# Side-chain replacements in a minibinder against an alpha/beta fold hydrolase

A helical tryptophan is the largest residue in a mostly hydrophobic site on the target, an alpha/beta fold hydrolase from Streptomyces rimosus (possibly one domain of it). All structures and binding outcomes here are computed, and none is measured.

Target sequence: MTAAHDIEDIRVVAPDGVEIAVRDHGGNGPALLLLHGAGRNLVDWELVGPLLAEGHRVVAMDLRGHGKSGGGDEPWTFEGAVADVGAVLEELGIAGAVVVGHSLGGMVAACCLEGLDGTLGAVNLDGHGMGRAEQYVGLDRGYVERRLGEVW

Starting binder: KKDYKIKLEVFVDKGGKERKINVTLYIKNIKNKKDLKKETKELLEIIVIVLKAMLGPEEIEIKIKD

A model of the two together, with the target as the first chain:
Amino acid sequence: MTAAHDIEDIRVVAPDGVEIAVRDHGGNGPALLLLHGAGRNLVDWELVGPLLAEGHRVVAMDLRGHGKSGGGDEPWTFEGAVADVGAVLEELGIAGAVVVGHSLGGMVAACCLEGLDGTLGAVNLDGHGMGRAEQYVGLDRGYVERRLGEVW
Amino acid sequence: KKDYKIKLEVFVDKGGKERKINVTLYIKNIKNKKDLKKETKELLEIIVIVLKAMLGPEEIEIKIKD
Repeated sequence: MTAAHDIEDIRVVAPDGVEIAVRDHGGNGPALLLLHGAGRNLVDWELVGPLLAEGHRVVAMDLRGHGKSGGGDEPWTFEGAVADVGAVLEELGIAGAVVVGHSLGGMVAACCLEGLDGTLGAVNLDGHGMGRAEQYVGLDRGYVERRLGEVW
Repeated sequence: KKDYKIKLEVFVDKGGKERKINVTLYIKNIKNKKDLKKETKELLEIIVIVLKAMLGPEEIEIKIKD
């Protein structure tokens, strides 16, 4: 049984031509954009999405190089991921959202605060922030970007 | 108006084994302490829903510090 495939997925084309897979969980209220961790995909949010949609407008996406999203020709960067979030929100007509991310997705959510005007807030769940918190000392942004580029 | 960065340590006890999950809340455009409490509560409720769905609801006790 694959009840999850009953949800209509959307593809959004990022400015550089990469296609981003999006799952719209619907709902009414303040918007939430959900970002999975490294090596994962938007299916991680299948149980969470409908629950959150009871009080929010909820959207999940596959980060570039993950799930059913394309990867592009360039190494993975946080700036690229932030631009992808912007493209998704714009395509869906969402003027502002709280970005909620797990692990890698949490780091992207934090980056959206600086890089994307539509970010109303962010939740970083067990992710490593880049350039913001002392608790992430020893985790080099350049290192993270290189490792992700090598995998995808 | 002020922006807030709130760091939390969430303790999850599953099957007798406790795990620590670091959570950072980024809250923007707060006008006063009442708004801060309201927005923080809303984000915490989101976190609880996420953690219960990912880890299983019956075995989770969430303790929030600072």

The 66-residue binder pairs its second strand with the backbone of target A122, N124 and D126, while its helix lies against target W45 and nearby aliphatic residues. Each design makes replacements in the template, the best binder so far.

1. T24->L, K28->F, I46->M and V50->F alter residues that respectively meet target N124; L113, T119 and L120; L32, L52 and H56; and W45. Predicted binding is much weaker. No reliable pose emerges, so crowding by the phenylalanines is only a possibility.

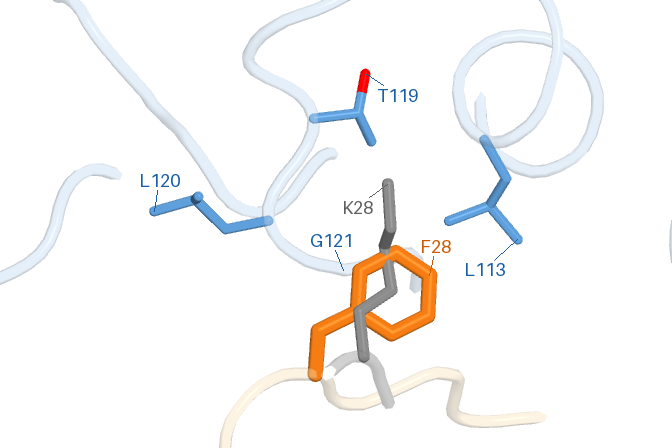
K28->F, old side chain gray and new orange, with target L113, T119, L120 and G121 in blue. The close-ups each come from a single predicted structure, whose polar contacts are dashed; the text follows the consensus of the predictions, so the two can differ.

2. V23->M, L25->F and I47->G change the residues covering target V123 and L125, and M54->L changes a partner of target W45. The design is predicted to bind more weakly. Binder L54 adds target H102, but G47 only grazes target L125, suggesting that glycine leaves a hydrophobic gap.

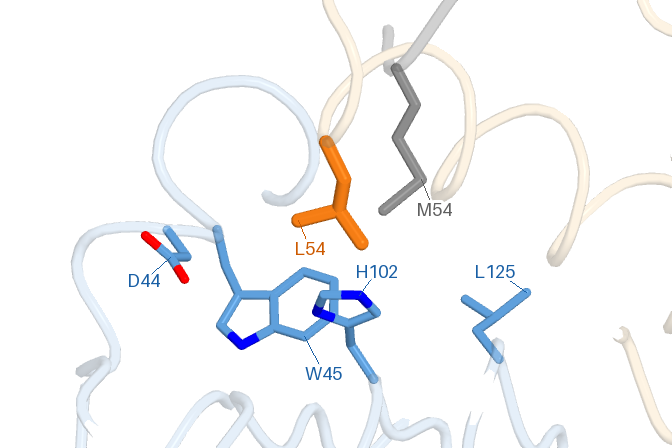
M54->L with target D44, W45, H102 and L125.

3. I21->E replaces a neighbour of target D126, and Y26->F removes the hydroxyl from a ring lying on target A110, L113 and A122. Predicted binding weakens. The ring keeps its partners while the glutamate disengages, perhaps repelled by the aspartate.

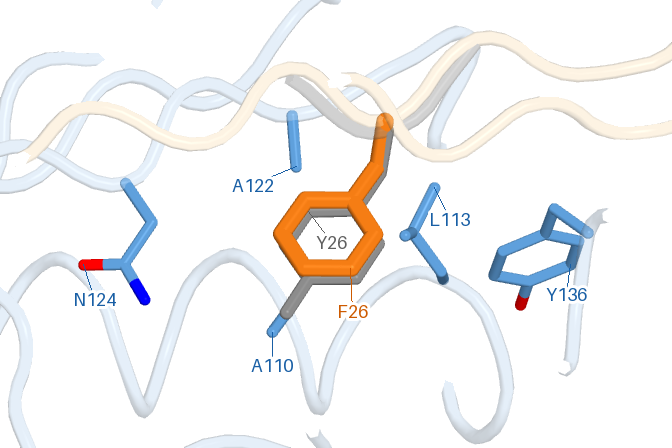
Y26->F near target A110, L113 and A122, with the old binder overlaid on the new pose.

4. K7->I changes a first-strand residue with no stable partner, while M54->S shortens one resting on target W45. Modelled binding is weaker. Serine merely brushes target V48 and is probably too small and polar to cover the tryptophan.

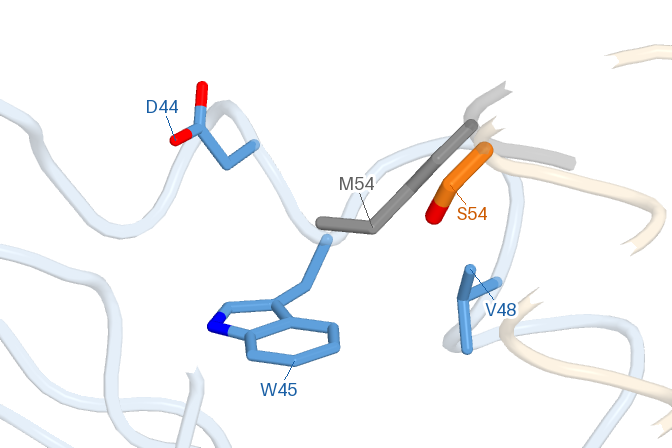
M54->S with target D44, W45 and V48.

5. N22->Q, at the backbone pairing with target D126, joins Y26->F and two helix replacements: I49->L beside target L51 and L52, and A53->I beside target L47 and V48. The prediction is weaker binding. Strand pairing survives a shift in pose, and target L51 passes from binder position 49 to 53, which does not clearly explain the loss.

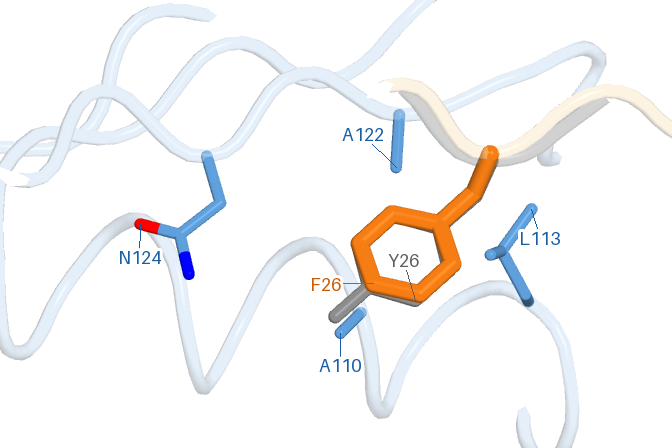
Y26->F by target A110, L113 and A122, with the old binder superposed on the new pose.

6. K5->S alters a residue grazing target R132 and A133, and Y26->R replaces the ring on target A110, L113 and A122. Predicted binding is far weaker, with no dependable pose. A charge on this nonpolar patch is a plausible cause, though not isolated.

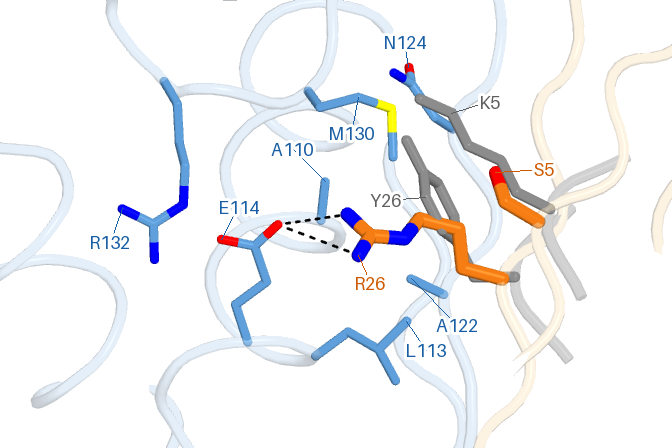
Y26->R and K5->S with target A110, L113, A122 and R132.

7. K7->Y replaces an unengaged lysine, and K28->V one that touches target L113 and L120 and hydrogen-bonds to the T119 backbone. Predicted binding is stronger, and this becomes the template. Tyrosine meets target R132, valine keeps target L120, and binder V50 gains target V48. The added packing may outweigh the lost hydrogen bond.

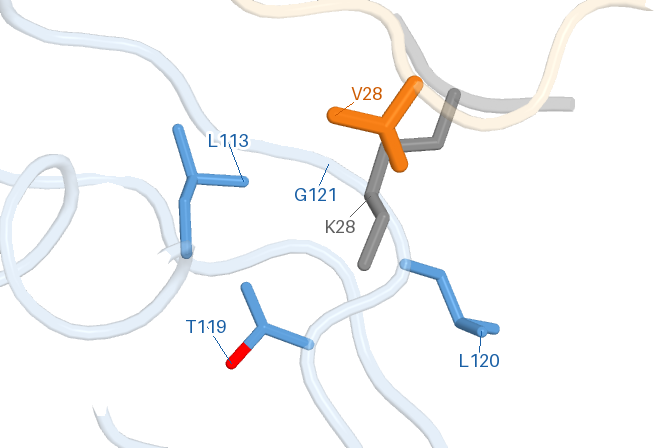
K28->V with target L113, T119, L120 and G121.

8. Y7->F and V23->A trim the residues against target R132 and L125, respectively. Computed binding is much weaker. The binder cannot be placed reliably; alanine may cost both hydrophobic cover and valine's preference for a strand.

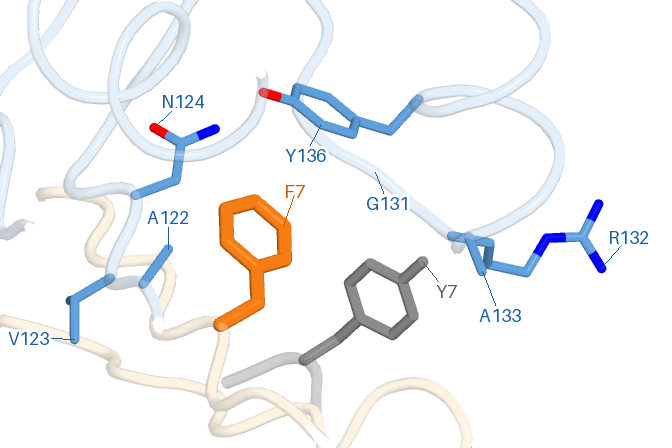
Y7->F near target R132, with the variant overlaid on the earlier pose.

9. N22->Y changes the residue paired with target D126, and I46->A shortens one touching target L32 and H56. Binding is predicted to be far weaker. The binder sits differently, with that pairing lost and alanine only skimming target L52 and H56. Either replacement could have loosened an anchor.

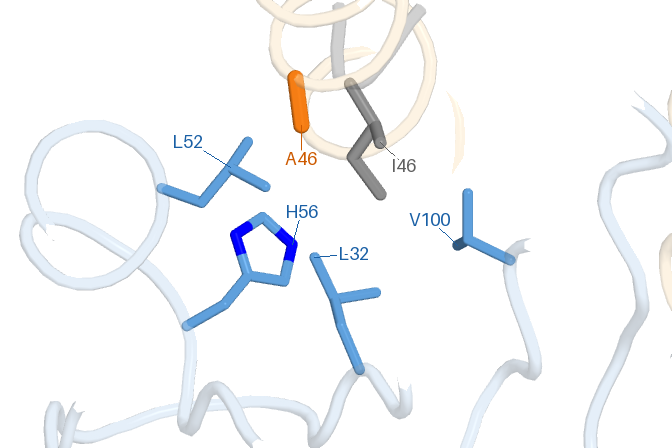
I46->A with target L32, L52, H56 and V100.

10. Y7->R, Y26->Q, I47->L and M54->I alter the respective partners of target R132; A110, L113 and A122; V123 and L125; and, marginally, V48. Weaker predicted binding follows. Arginine moves to target Q135, glutamine keeps its backbone bond but packs against L113 alone, and leucine scarcely reaches L125. New contacts elsewhere apparently cannot offset the thinner central packing.

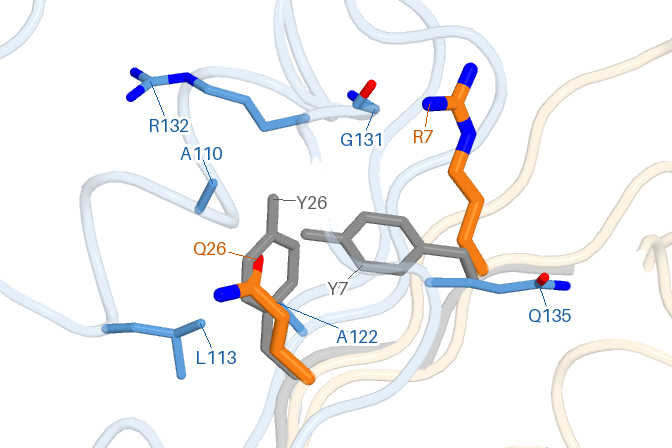
Y26->Q and Y7->R near target L113, A122, R132 and Q135, with the old binder laid over the new pose.

11. N22->D alters the residue paired with target D126, V28->K one on target L120, L43->Y one on target V98 and V123, and L55->H one without a partner. Modelled binding is stronger, and all four enter the template. Lysine regains target L113 and the T119 hydrogen bond and adds G121, while positions 22 and 43 keep their partners. Binder A53 now reaches target L47, and binder M54 reaches target W45 and H102. The helix may be better seated, though no single replacement can be credited.

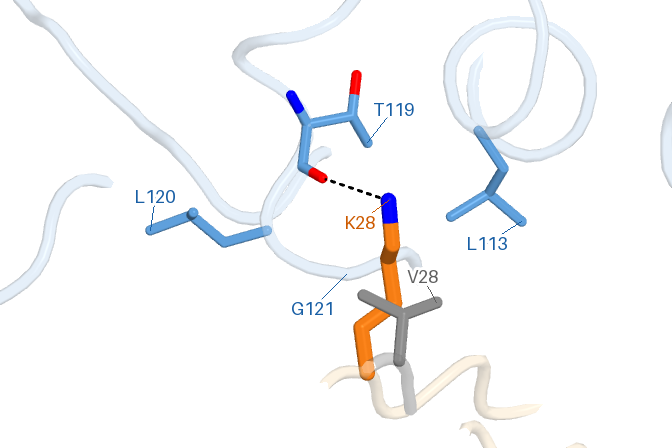
V28->K with target L113, T119, L120 and G121.

12. L8->V changes a residue with no lasting target contact, and I21->E one lying against target D126. Predicted binding is weaker than the template's. Glutamate only brushes target G127, and binder V50 and M54 leave target W45, suggesting that disturbing the strands also unseats the helix.

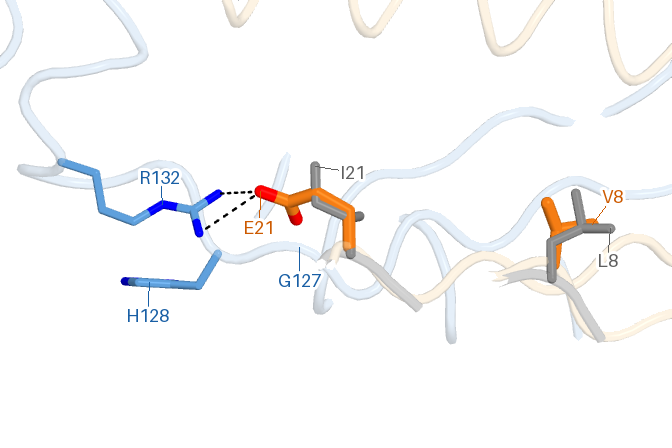
I21->E and L8->V near target G127, H128 and R132, with the old binder overlaid on the new pose.

13. I21->E, beside target D126, now accompanies I49->T, on target L51 and L52. Computed binding weakens. Threonine keeps both leucines, but glutamate sits near the like-charged aspartate, binder K65 approaches target R132, and binder M54 loses target W45. Charge repulsion probably contributes.

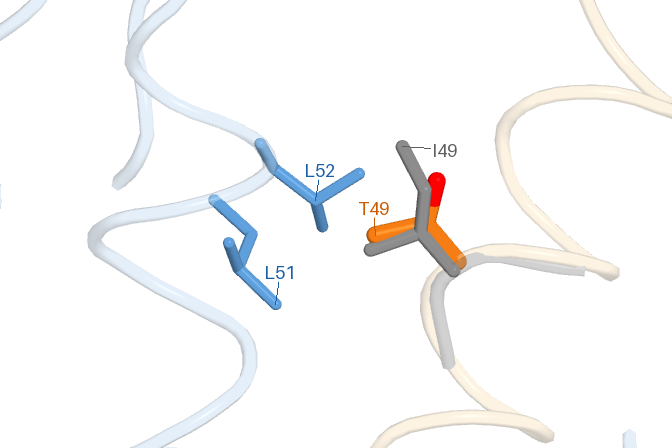
I49->T with target L51 and L52.

14. I21->Y and D22->Y change both partners of target D126, Y26->I the ring on target A110, L113 and A122, and I47->F a neighbour of target V123. The model predicts much weaker binding. Despite new strand contacts, hydrogen bonds to the target M130 and T119 backbones disappear, and phenylalanine hardly reaches V123. The added rings may fit poorly.

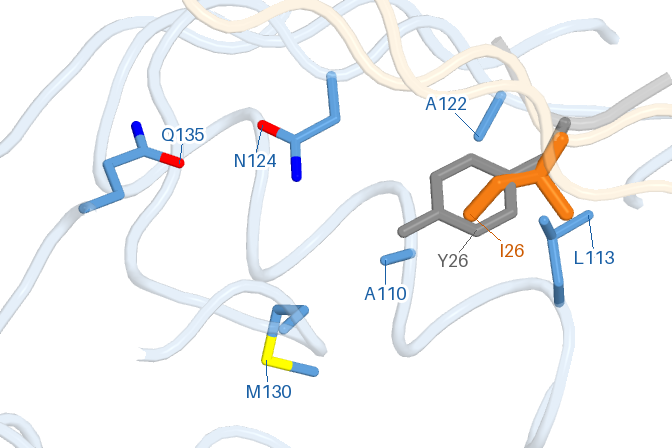
Y26->I with target A110, L113, A122 and M130.

15. V23->T, L25->M, A53->S and M54->Y replace the respective partners of target L125; V123; L47 and V48; and W45 and H102. Predicted binding weakens sharply. Tyrosine hydrogen-bonds to target D44 and H102 but leaves W45, and methionine loses V123. The polar gains seem not to repay the lost hydrophobic packing.

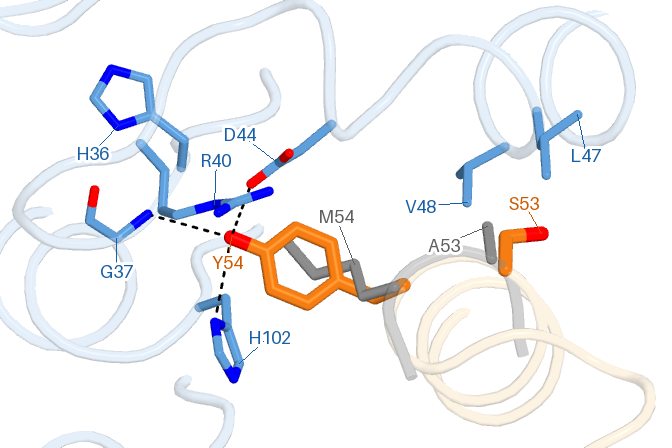
M54->Y and A53->S near target D44, L47, V48 and H102, with the old binder superposed on the new pose.

16. R19->F changes an unengaged residue, while I21->N, V23->S and T24->S change partners of target D126, L125 and N124. Modelled binding is far weaker. The backbone bond to N124 persists, but binder S23 makes only glancing contact and binder M54 leaves target W45. The strand has probably become too polar.

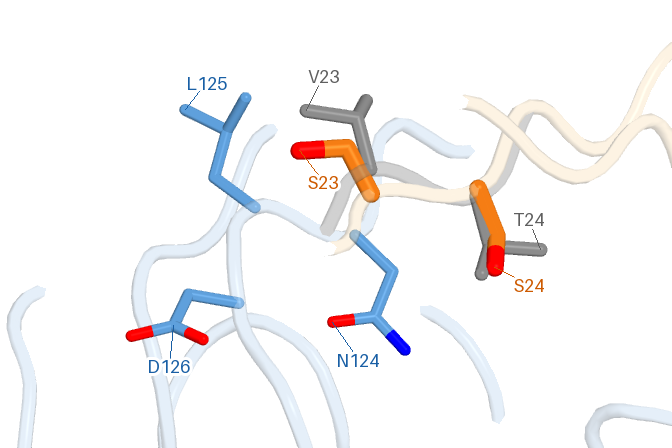
T24->S and V23->S by target N124, L125 and D126, with the old binder laid over the new pose.

17. Y7->Q and R19->D replace residues that lack stable target contacts in the current template. Binding is predicted to be weaker. Neither new residue engages, and binder M54 loses target W45 for reasons the contacts leave unexplained.

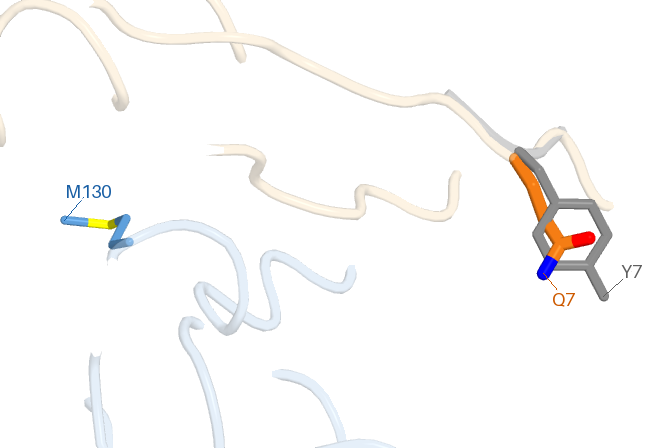
Y7->Q with target M130.

18. R19->M alters the unengaged arginine, and V23->S the valine on target L125. Much weaker binding is predicted. Methionine finds no partner, serine still touches L125, and binder K28 loses target G121. Burying a hydroxyl against leucine is the likelier cost.

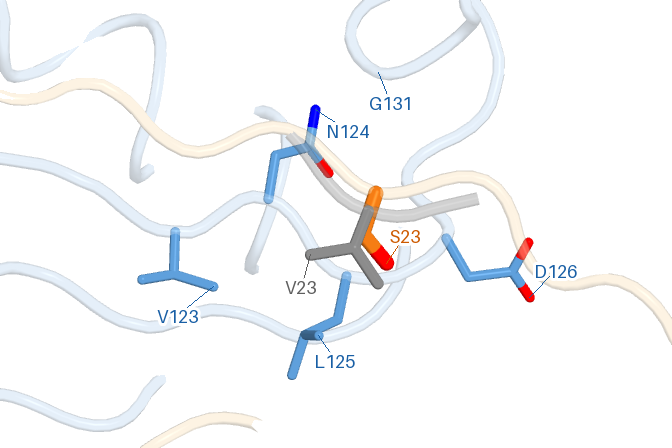
V23->S with target V123, N124, L125 and D126.

The best binder is design 11, which differs from the start by K7->Y, N22->D, L43->Y and L55->H and is predicted to bind far more strongly.

Final binder: KKDYKIYLEVFVDKGGKERKIDVTLYIKNIKNKKDLKKETKEYLEIIVIVLKAMHGPEEIEIKIKD

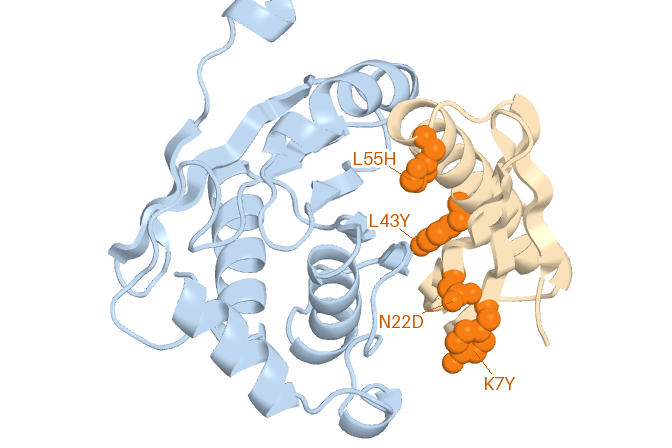
The final complex, target pale blue and binder pale orange, with side chains that differ from the start as orange spheres.

The predictions favor a binder strand whose positions 22, 24 and 26 pair with the target backbone, supported by aliphatic I21, V23 and L25. Tyrosine suits position 26, covering target A110, L113 and A122 while bonding to the M130 backbone. Lysine at 28 combines packing with a hydrogen bond, although valine also appears in an improved design. On the helix, they favor Y43, I46 and I47 over the target's hydrophobic strands, I49 and A53 against its helix, and V50 and M54 on target W45.

They disfavor glutamate at 21, tyrosine at 22, small or polar residues at 23, arginine or glutamine at 26, and truncation at 46, 47 or 54. Because every design combines replacements, each of these preferences remains an inference.